# A minibinder's interface with a MarR family regulator

The starting design is a 69-residue minibinder that lays three helices against its target, a bacterial MarR family EPS-associated transcriptional regulator.

Target sequence: MKLTENHFRILDTLYRQEISTQRQLAEQTGISLGQVNYVIKSFLEKGLVKIGNFRKNPHKIGYVYLLTPKGIEAKSRLAARFVMTKLKEYNEIREKLADRLSAIEGKNQTRIIFIGPAVVKELVDSTIRENSLNLALIGHCPSWRGLKDYDPDSFDTALLFEGSSKDARRIEQQIELASGKLVPLW

Starting design: SDDDEEEDEKNLEIFYKLLSKLIKLLKSKKKWKDPKEYKKEVSKIIMKIAKFMDKNNPKPFDDLLEKFL

A model of the two together, with the target as the first chain:
């Protein structure tokens, strides 16, 4: 599936390490030997990789896979494609988050607490700022158990990163929070 | 293990910061005076992200993406 990732991993490994066999390359990359064989044959045919001598030892029988200048360029291009794919996925996440936060803003429930990983809290924070939303992120808890530390009247909505609506209702009942205050982020 | 989970959380934070930095750089293209210097900076961050992803477990990011399904 992730052909670009496997190609980059193979080229980067050959760039950083002395690799003499396809079995060694498969071991170092975690890619199947069959896939390594297919990819290496392609790289040799395309002039991205060449076979060269190892350690300048005249007694050495084995060979080393080396990147050509064309192979180094290909590594850079593959890195760009792989990263841009991940960037596209990241932007899709941010767009969906912006839509969700805009819906909450439209309900005029402006004081929010986020429940979940700090990295997602940073995404929430930046999305509010970038879209100029009228929301105030007044608190952050790694888990819903941290809601006990907040006055229930101090916030309008607590955004739950992980959990369904059923989970939210169960948690509200367990900590005696008003129904509907705990909202799944997704 | 617990150490792996803490490392994964730190790596995810670093990864998102790098992606955000790339987004800001791409959005600022018109503010750059020298196109060659702009391309160099873009290439630097792209390679840094690519090497980071190769060395670290991307599963926490993939898990986050699955939440959007």
């Amino acid at each position: 599936m992730k052909l670009t990732e496997n190609h980059f991993r193979i080229l980067d490994t050959l760039y950083r390490q002395e690799i003499s066999t396809q079995r060694q390359l498969a071991e170092q990359t975690g890619i199947s030997l069959g896939q390594v064989n297919y990819v290496i044959k392609s790289f040799l045919e395309k002039g991205l990789v060449k076979i060269g001598n190892f350690r300048k030892n005249p007694h050495k029988i084995g060979y080393v896979y080396l990147l050509t200048p064309k192979g180094i360029e290909a590594k850079s291009r593959l890195a760009a494609r792989f990263v841009m794919t991940k960037l596209k996925e990241y932007n899709e996440i941010r767009e969906k988050l912006a839509d969700r936060l805009s819906a909450i803003e439209g309900k005029n429930q402006t004081r929010i607490i986020f429940i979940g990983p700090a990295v997602v809290k940073e995404l929430v924070d930046s999305t509010i700022r970038e879209n100029s939303l009228n929301l105030a992120l007044i608190g952050h808890c790694p888990s819903w158990r941290g809601l006990k530390d907040y006055d229930p009247d101090s916030f309008d909505t607590a955004l739950l990163f992980e959990g369904s609506s059923k989970d939210a209702r169960r948690i509200e009942q367990q900590i005696e929070l008003a129904s509907g205050k705990l909202v799944p982020l997704w | 293990s617990d150490d792996d989970e803490e490392e994964d959380e730190k790596n995810l934070e670093i990864f998102y910061k790098l992606l955000s930095k790339l987004i800001k750089l791409l959005k600022s293209k018109k503010k750059w005076k020298d196109p060659k210097e702009y391309k160099k900076e873009v290439s630097k961050i792209i390679m840094k992200i690519a090497k980071f992803m190769d060395k670290n477990n991307p599963k926490p990011f993939d898990d986050l993406l699955e939440k959007f399904l």

Binder helix 1 lies along target K86, L87 and Y90. Helix 2 covers target F8, A79, F82 and V83, while helix 3 runs past target E89 and I93 toward F161 and W186. All structures and changes in binding here are computed, not measured.

## The hydrophobic core and its borders

Problem: Binder L22 rests against target L87. Assume L22→I were introduced. Is binding predicted to drop?

Solution: Yes, it is predicted to drop, and the starting design remains the running best. The mutant cannot be placed reliably on the target. Isoleucine branches closer to the backbone than leucine and may fit this helical site less well.

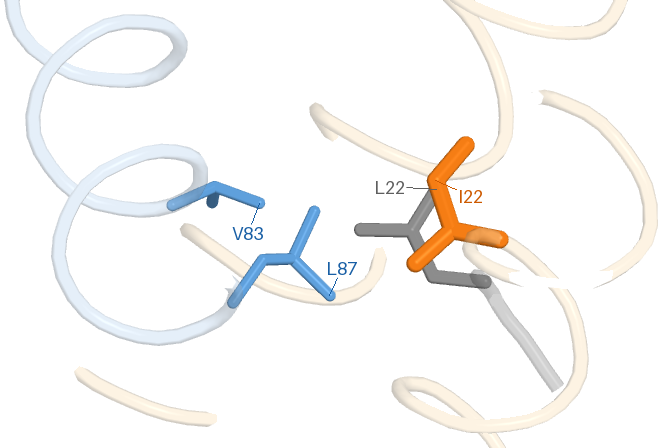
L22→I near target V83 and L87, with the old side chain gray, the new one orange and target residues blue. These views use one predicted model apiece and draw its polar contacts as dashes; a bond that most other predictions lack is treated as absent in the text.

Problem: Binder K51 only grazes target D12. For the K51→R mutant, in which direction does predicted binding move, if any?

Solution: Sharply upward, and this mutant becomes the running best. R51 forms a salt bridge with target D12. That pairing probably outweighs the nearby positive charges of target R16 and K75.

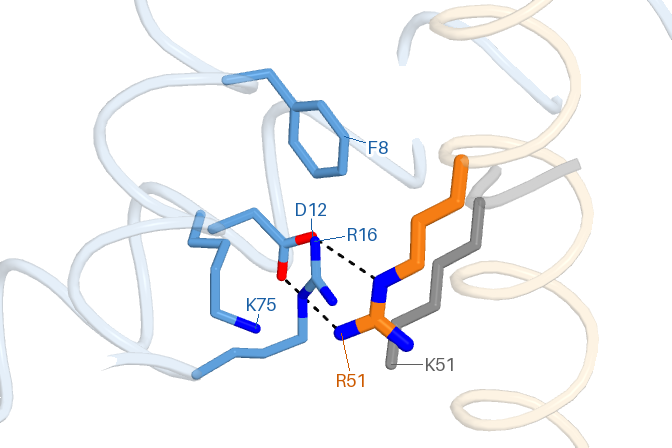
K51→R with target F8, D12, R16 and K75.

Problem: In the running best, binder L64 touches target V120 and F161. Is L64→F likely to strengthen binding?

Solution: No, it is predicted to weaken it, so leucine stays. F64 keeps target F161 but loses V120, and binder E9 loses its hydrogen bond to the backbone of target A118. The rigid ring may shift how the binder sits.

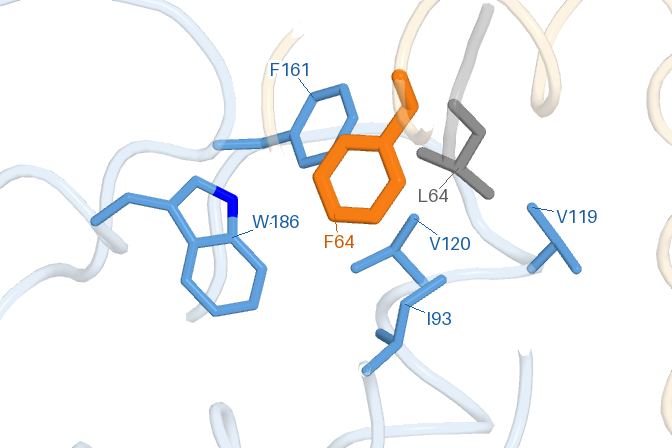
L64→F with target I93, V120, F161 and W186.

Problem: Binder R51 pairs with target D12. Would R51→V tighten or loosen the modelled grip?

Solution: Loosen it greatly, so arginine stays. No dependable bound structure emerges. Valine is short and uncharged, which makes loss of the salt bridge a likely cause.

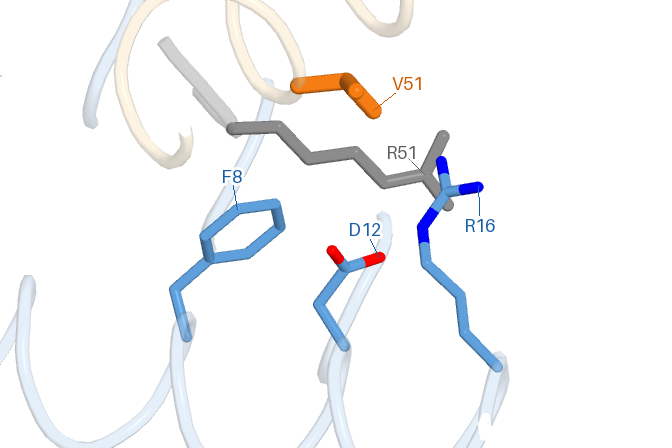
R51→V with target F8, D12 and R16.

Problem: Binder A50 sits against target F8 and A79. Is the predicted effect of A50→W on affinity positive, negative, or null?

Solution: Strongly negative, and alanine is kept. W50 reaches target F82 and V83 as well, but binder M53 loses its packing against target V83, and binder D54 its packing against target R9. The bulky ring probably disturbs a snug fit, so touching more residues does not help.

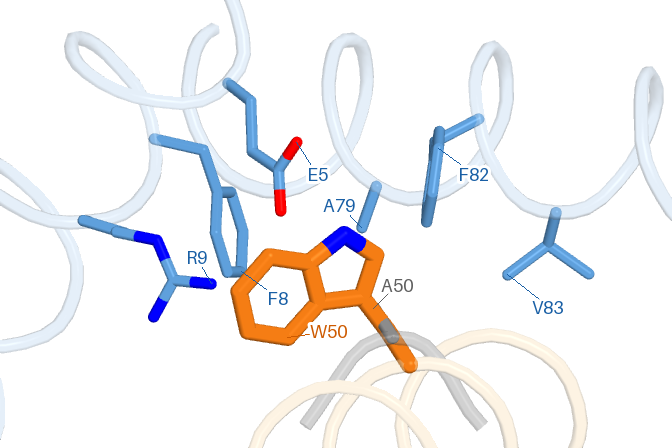
A50→W with target F8, A79, F82 and V83.

## The helical faces and the binder's tail

Problem: Binder L22 contacts target L87, and binder I46 contacts target A79, A80 and V83. Assume L22→P/I46→F were introduced. Is binding predicted to drop?

Solution: Yes, a steep drop is predicted, and neither substitution is kept. The mutant's position on the target is uncertain. Proline tends to break helices and phenylalanine may crowd its site, but their effects cannot be separated.

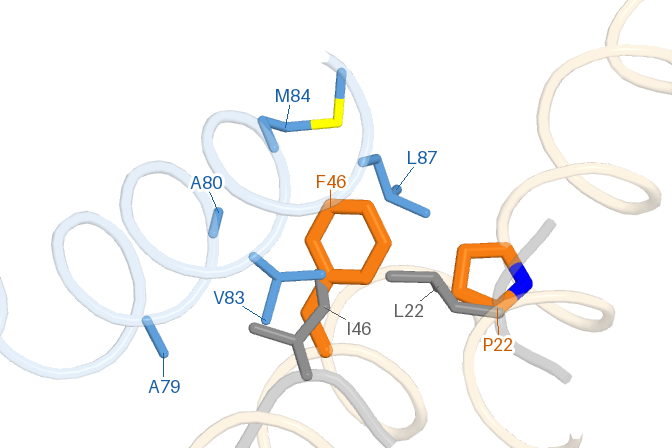
L22→P/I46→F with target A79, A80, V83 and L87.

Problem: Binder S20 hydrogen-bonds to target Y90. Binder F68 lies against target I93, F161 and W186 and has a backbone hydrogen bond with target K96. For S20→L/F68→Y, which way does predicted binding move, if at all?

Solution: Far downward, so the running best stands. L20 finds no lasting contact, while Y68 keeps only target K96 and W186. Binder E9 and K67 also lose touch with target A118 and F161, respectively. The missing serine hydroxyl, the reduced aromatic packing or both could be responsible.

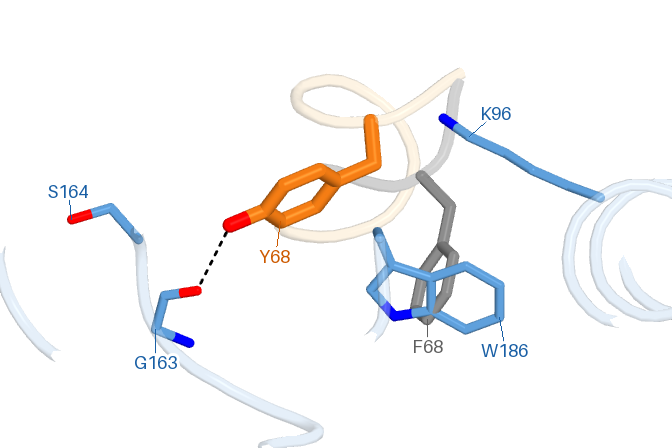
F68→Y with target K96, G163, S164 and W186, the old binder overlaid on the new pose.

Problem: Binder L69, at the chain's end, leans on target E92. Is L69→I likely to strengthen binding?

Solution: No, it is predicted to be about neutral and is not carried forward. I69 only brushes target E92, and the bond from binder E9 to target A118 disappears. Neither contact seems decisive here.

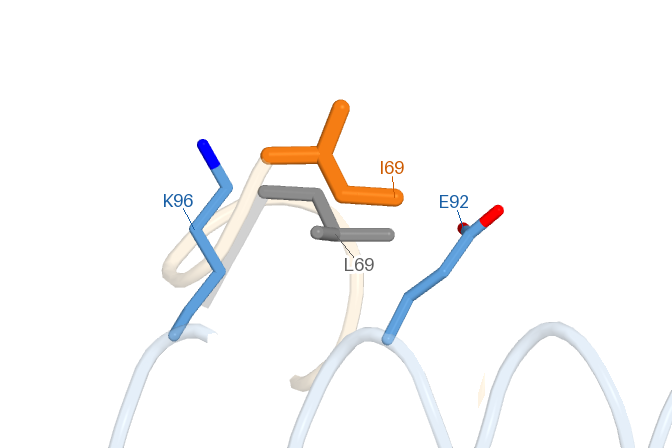
L69→I with target E92 and K96.

Problem: Binder E9 hydrogen-bonds to the backbone of target A118, and binder M47 lies on target F8 and A79. Would E9→D/M47→E tighten or loosen the modelled grip?

Solution: Loosen it, and the pair is dropped. The shorter D9 makes no persistent contact. E47 trades hydrophobic packing for a salt bridge with target K75 and a hydrogen bond to target S76, but lies near the negative target D12. Lost reach or charge repulsion might explain the decline.

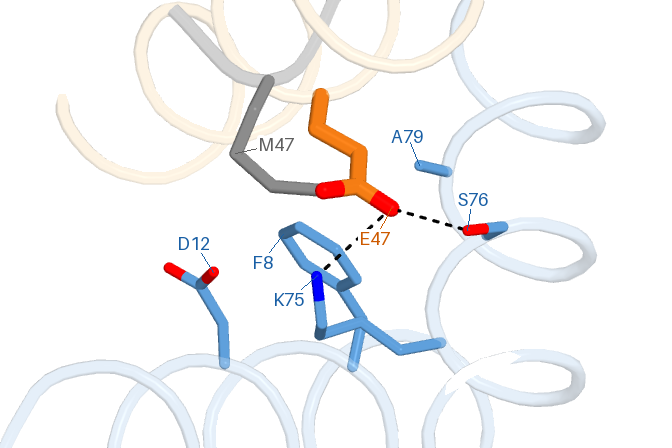
M47→E with target F8, D12, K75, S76 and A79.

Problem: Binder L19 meets target L87 and Y90, while binder I46 meets target A79, A80 and V83. Is the predicted effect of L19→V/I46→V on affinity positive, negative, or null?

Solution: Negative by a wide margin, leaving the running best unchanged. There is no trustworthy bound structure to inspect. Shortening both side chains plausibly leaves gaps in the hydrophobic core, though either substitution could dominate.

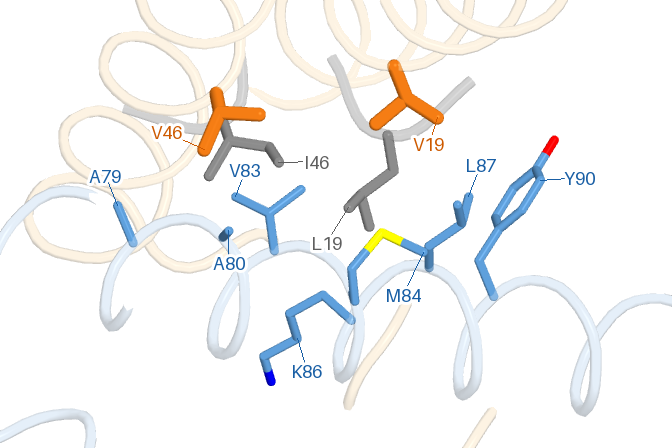
L19→V/I46→V with target A79, A80, V83, L87 and Y90.

## The end of helix 2 and the surface around target K86

Problem: Binder D54 forms a salt bridge with target R9, and binder P58 has no stable target partner. Assume D54→F/P58→Q were introduced. Is binding predicted to drop?

Solution: No, it is predicted to rise, and both substitutions join the running best. F54 settles against target E5, F8 and F82, while Q58 just reaches target K86. Covering the aromatic patch may be worth more than the old salt bridge, but removing proline from helix 3 could also contribute.

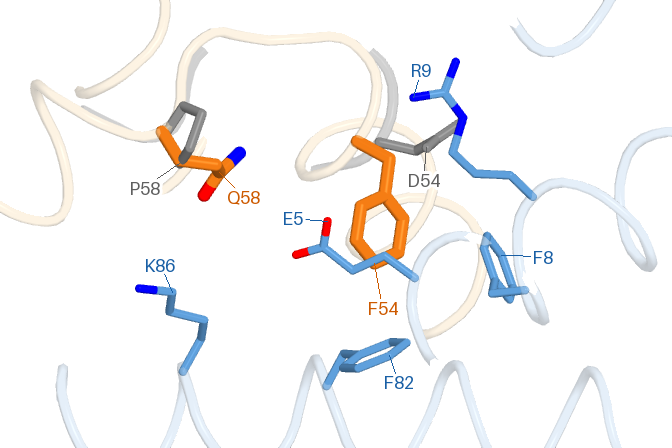
D54→F/P58→Q with target E5, F8, R9, F82 and K86.

Problem: Binder F15 lies along target K86, and binder L26 skims target M84 and L87. For F15→S/L26→I, what is the direction of any predicted change in binding?

Solution: There is no clear change, and the pair is not kept. S15 has no regular contact, and I26 remains marginal. Binder R51 gains contact with target F8 as binder M53 loses target V83. The ring at binder position 15 appears dispensable.

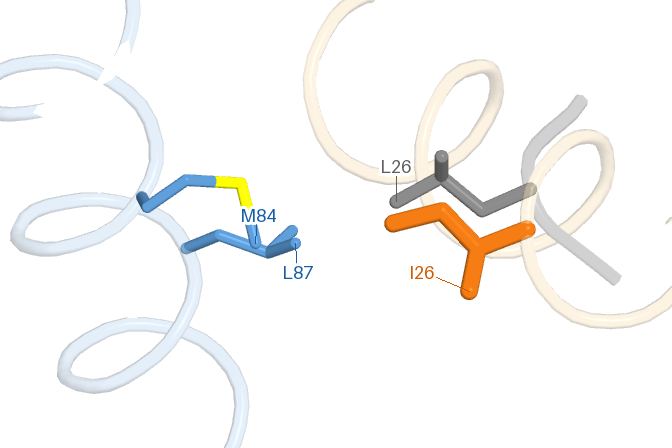
L26→I with target M84 and L87.

Problem: Binder F15 touches target K86, and binder L65 touches target E89 and I93. Is F15→D/L65→K likely to strengthen binding?

Solution: No, the prediction is roughly neutral, so the running best holds. D15 forms a salt bridge with target K86, and K65 with target E89. However, K65 does not pack against target I93, binder D62 loses its bridge to target K86, and binder F68 its bond to target K96. Gains and losses probably cancel.

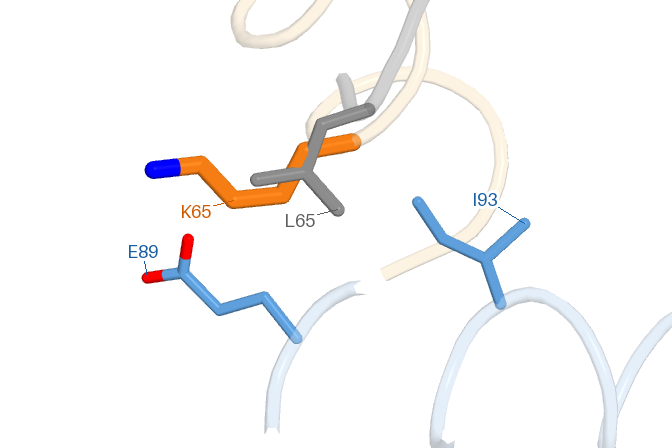
L65→K with target E89 and I93.

Problem: Binder Y16 presses against target Y90, V119 and L123. Would Y16→L tighten or loosen the modelled grip?

Solution: Tighten it, and this mutant becomes the running best. L16 retains only target Y90, but binder F61 now reaches target I93, and binder F54 gains a backbone hydrogen bond with target R9. The smaller side chain may let the other helices seat better.

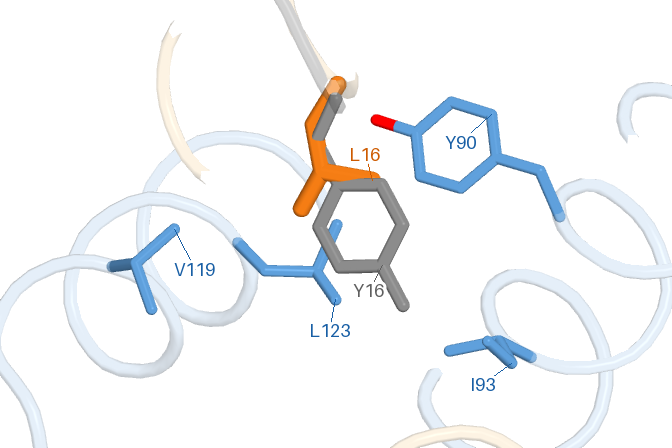
Y16→L with target Y90, I93, V119 and L123.

## Helix 2 beside target F8 and D12

Problem: Binder M47 still lies on target F8 and A79. Is the predicted effect of M47→E alone on affinity positive, negative, or null?

Solution: About null, and methionine stays. E47 again engages target K75 and S76, perhaps offsetting the lost packing. This hints that E9→D contributed to the earlier decline, although the surrounding binder has since changed.

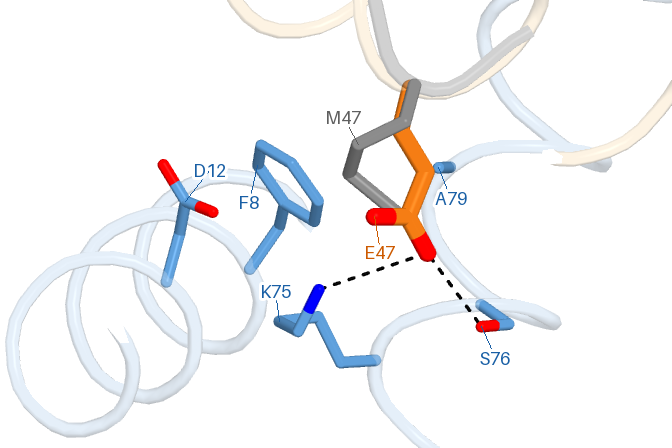
M47→E beside target F8, D12, K75, S76 and A79.

Problem: Assume M47→L were introduced at that same contact with target F8 and A79. Is binding predicted to drop?

Solution: No, it is predicted to stay level, and the running best is unchanged. L47 keeps only target F8. As with glutamate, the backbone bond between binder F54 and target R9 is lost. The site seems to tolerate varied chemistry.

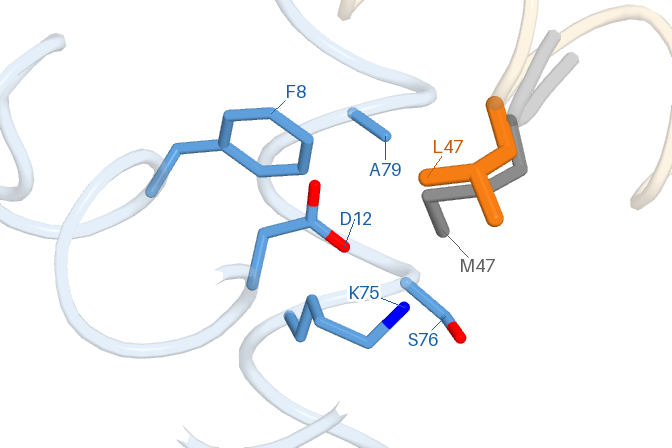
M47→L with target F8, D12, K75, S76 and A79.

Problem: Binder R51 pairs with target D12. Binder F54 covers target E5, F8 and F82 and has a backbone bond with target R9. For R51→K/F54→L, which way does predicted binding move, if at all?

Solution: In neither direction to any clear degree, so the pair is not adopted. K51 keeps the salt bridge, and L54 contacts target E5, F8, R9 and F82. Lysine hardly reaches target D12 in the starting design, so forming the bridge may matter more than which positive residue supplies it.

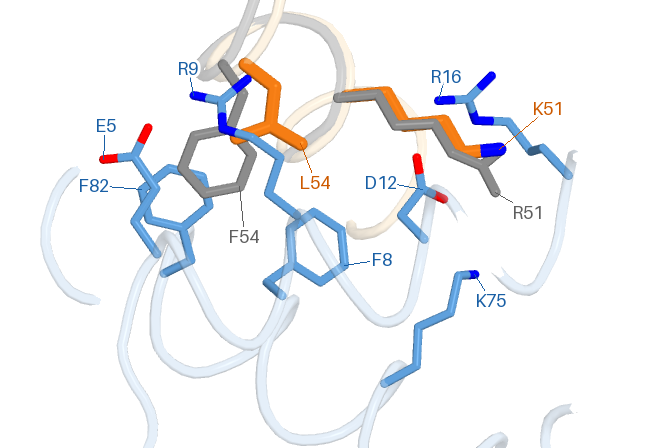
R51→K/F54→L with target E5, F8, R9, D12 and F82.

## The whole interface

The overall best design carries Y16→L/K51→R/D54→F/P58→Q. It is predicted to bind far better than the starting design, and its interface is modelled with confidence.

Best design: SDDDEEEDEKNLEIFLKLLSKLIKLLKSKKKWKDPKEYKKEVSKIIMKIARFMFKNNQKPFDDLLEKFL

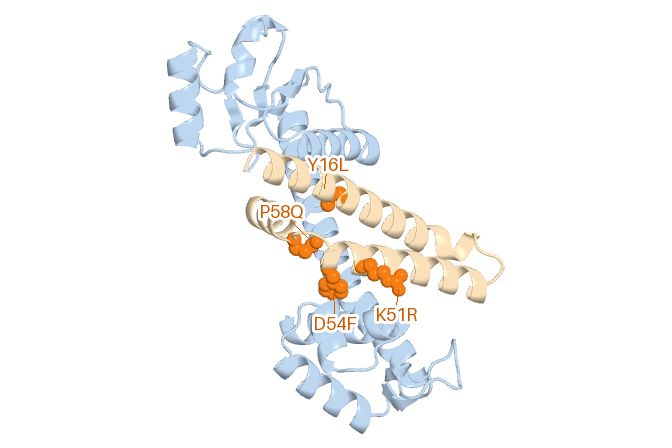
The whole complex, with the target pale blue, the binder pale orange and side chains that differ from the start as orange spheres.

The predictions favor a closely fitted hydrophobic core, with binder L19, L22 and I46 over the target helix from A79 to Y90, and a small residue at binder position 50. Beside it, they favor a positive side chain at binder position 51 that reaches target D12, and phenylalanine or leucine at 54 over target F8 and F82, both seen only alongside binder Q58.

Leucine is preferred to the aromatic residues compared with it at binder positions 16 and 64. Binder S20 and F68 are best retained, since replacing them together is predicted to be very costly. Binder positions 15, 26, 47, 65 and 69 appear more permissive.

The predictions argue against a bulky ring at binder position 50, valine at 51, isoleucine at 22, proline at 22 combined with phenylalanine at 46, and shortening 19 and 46 together.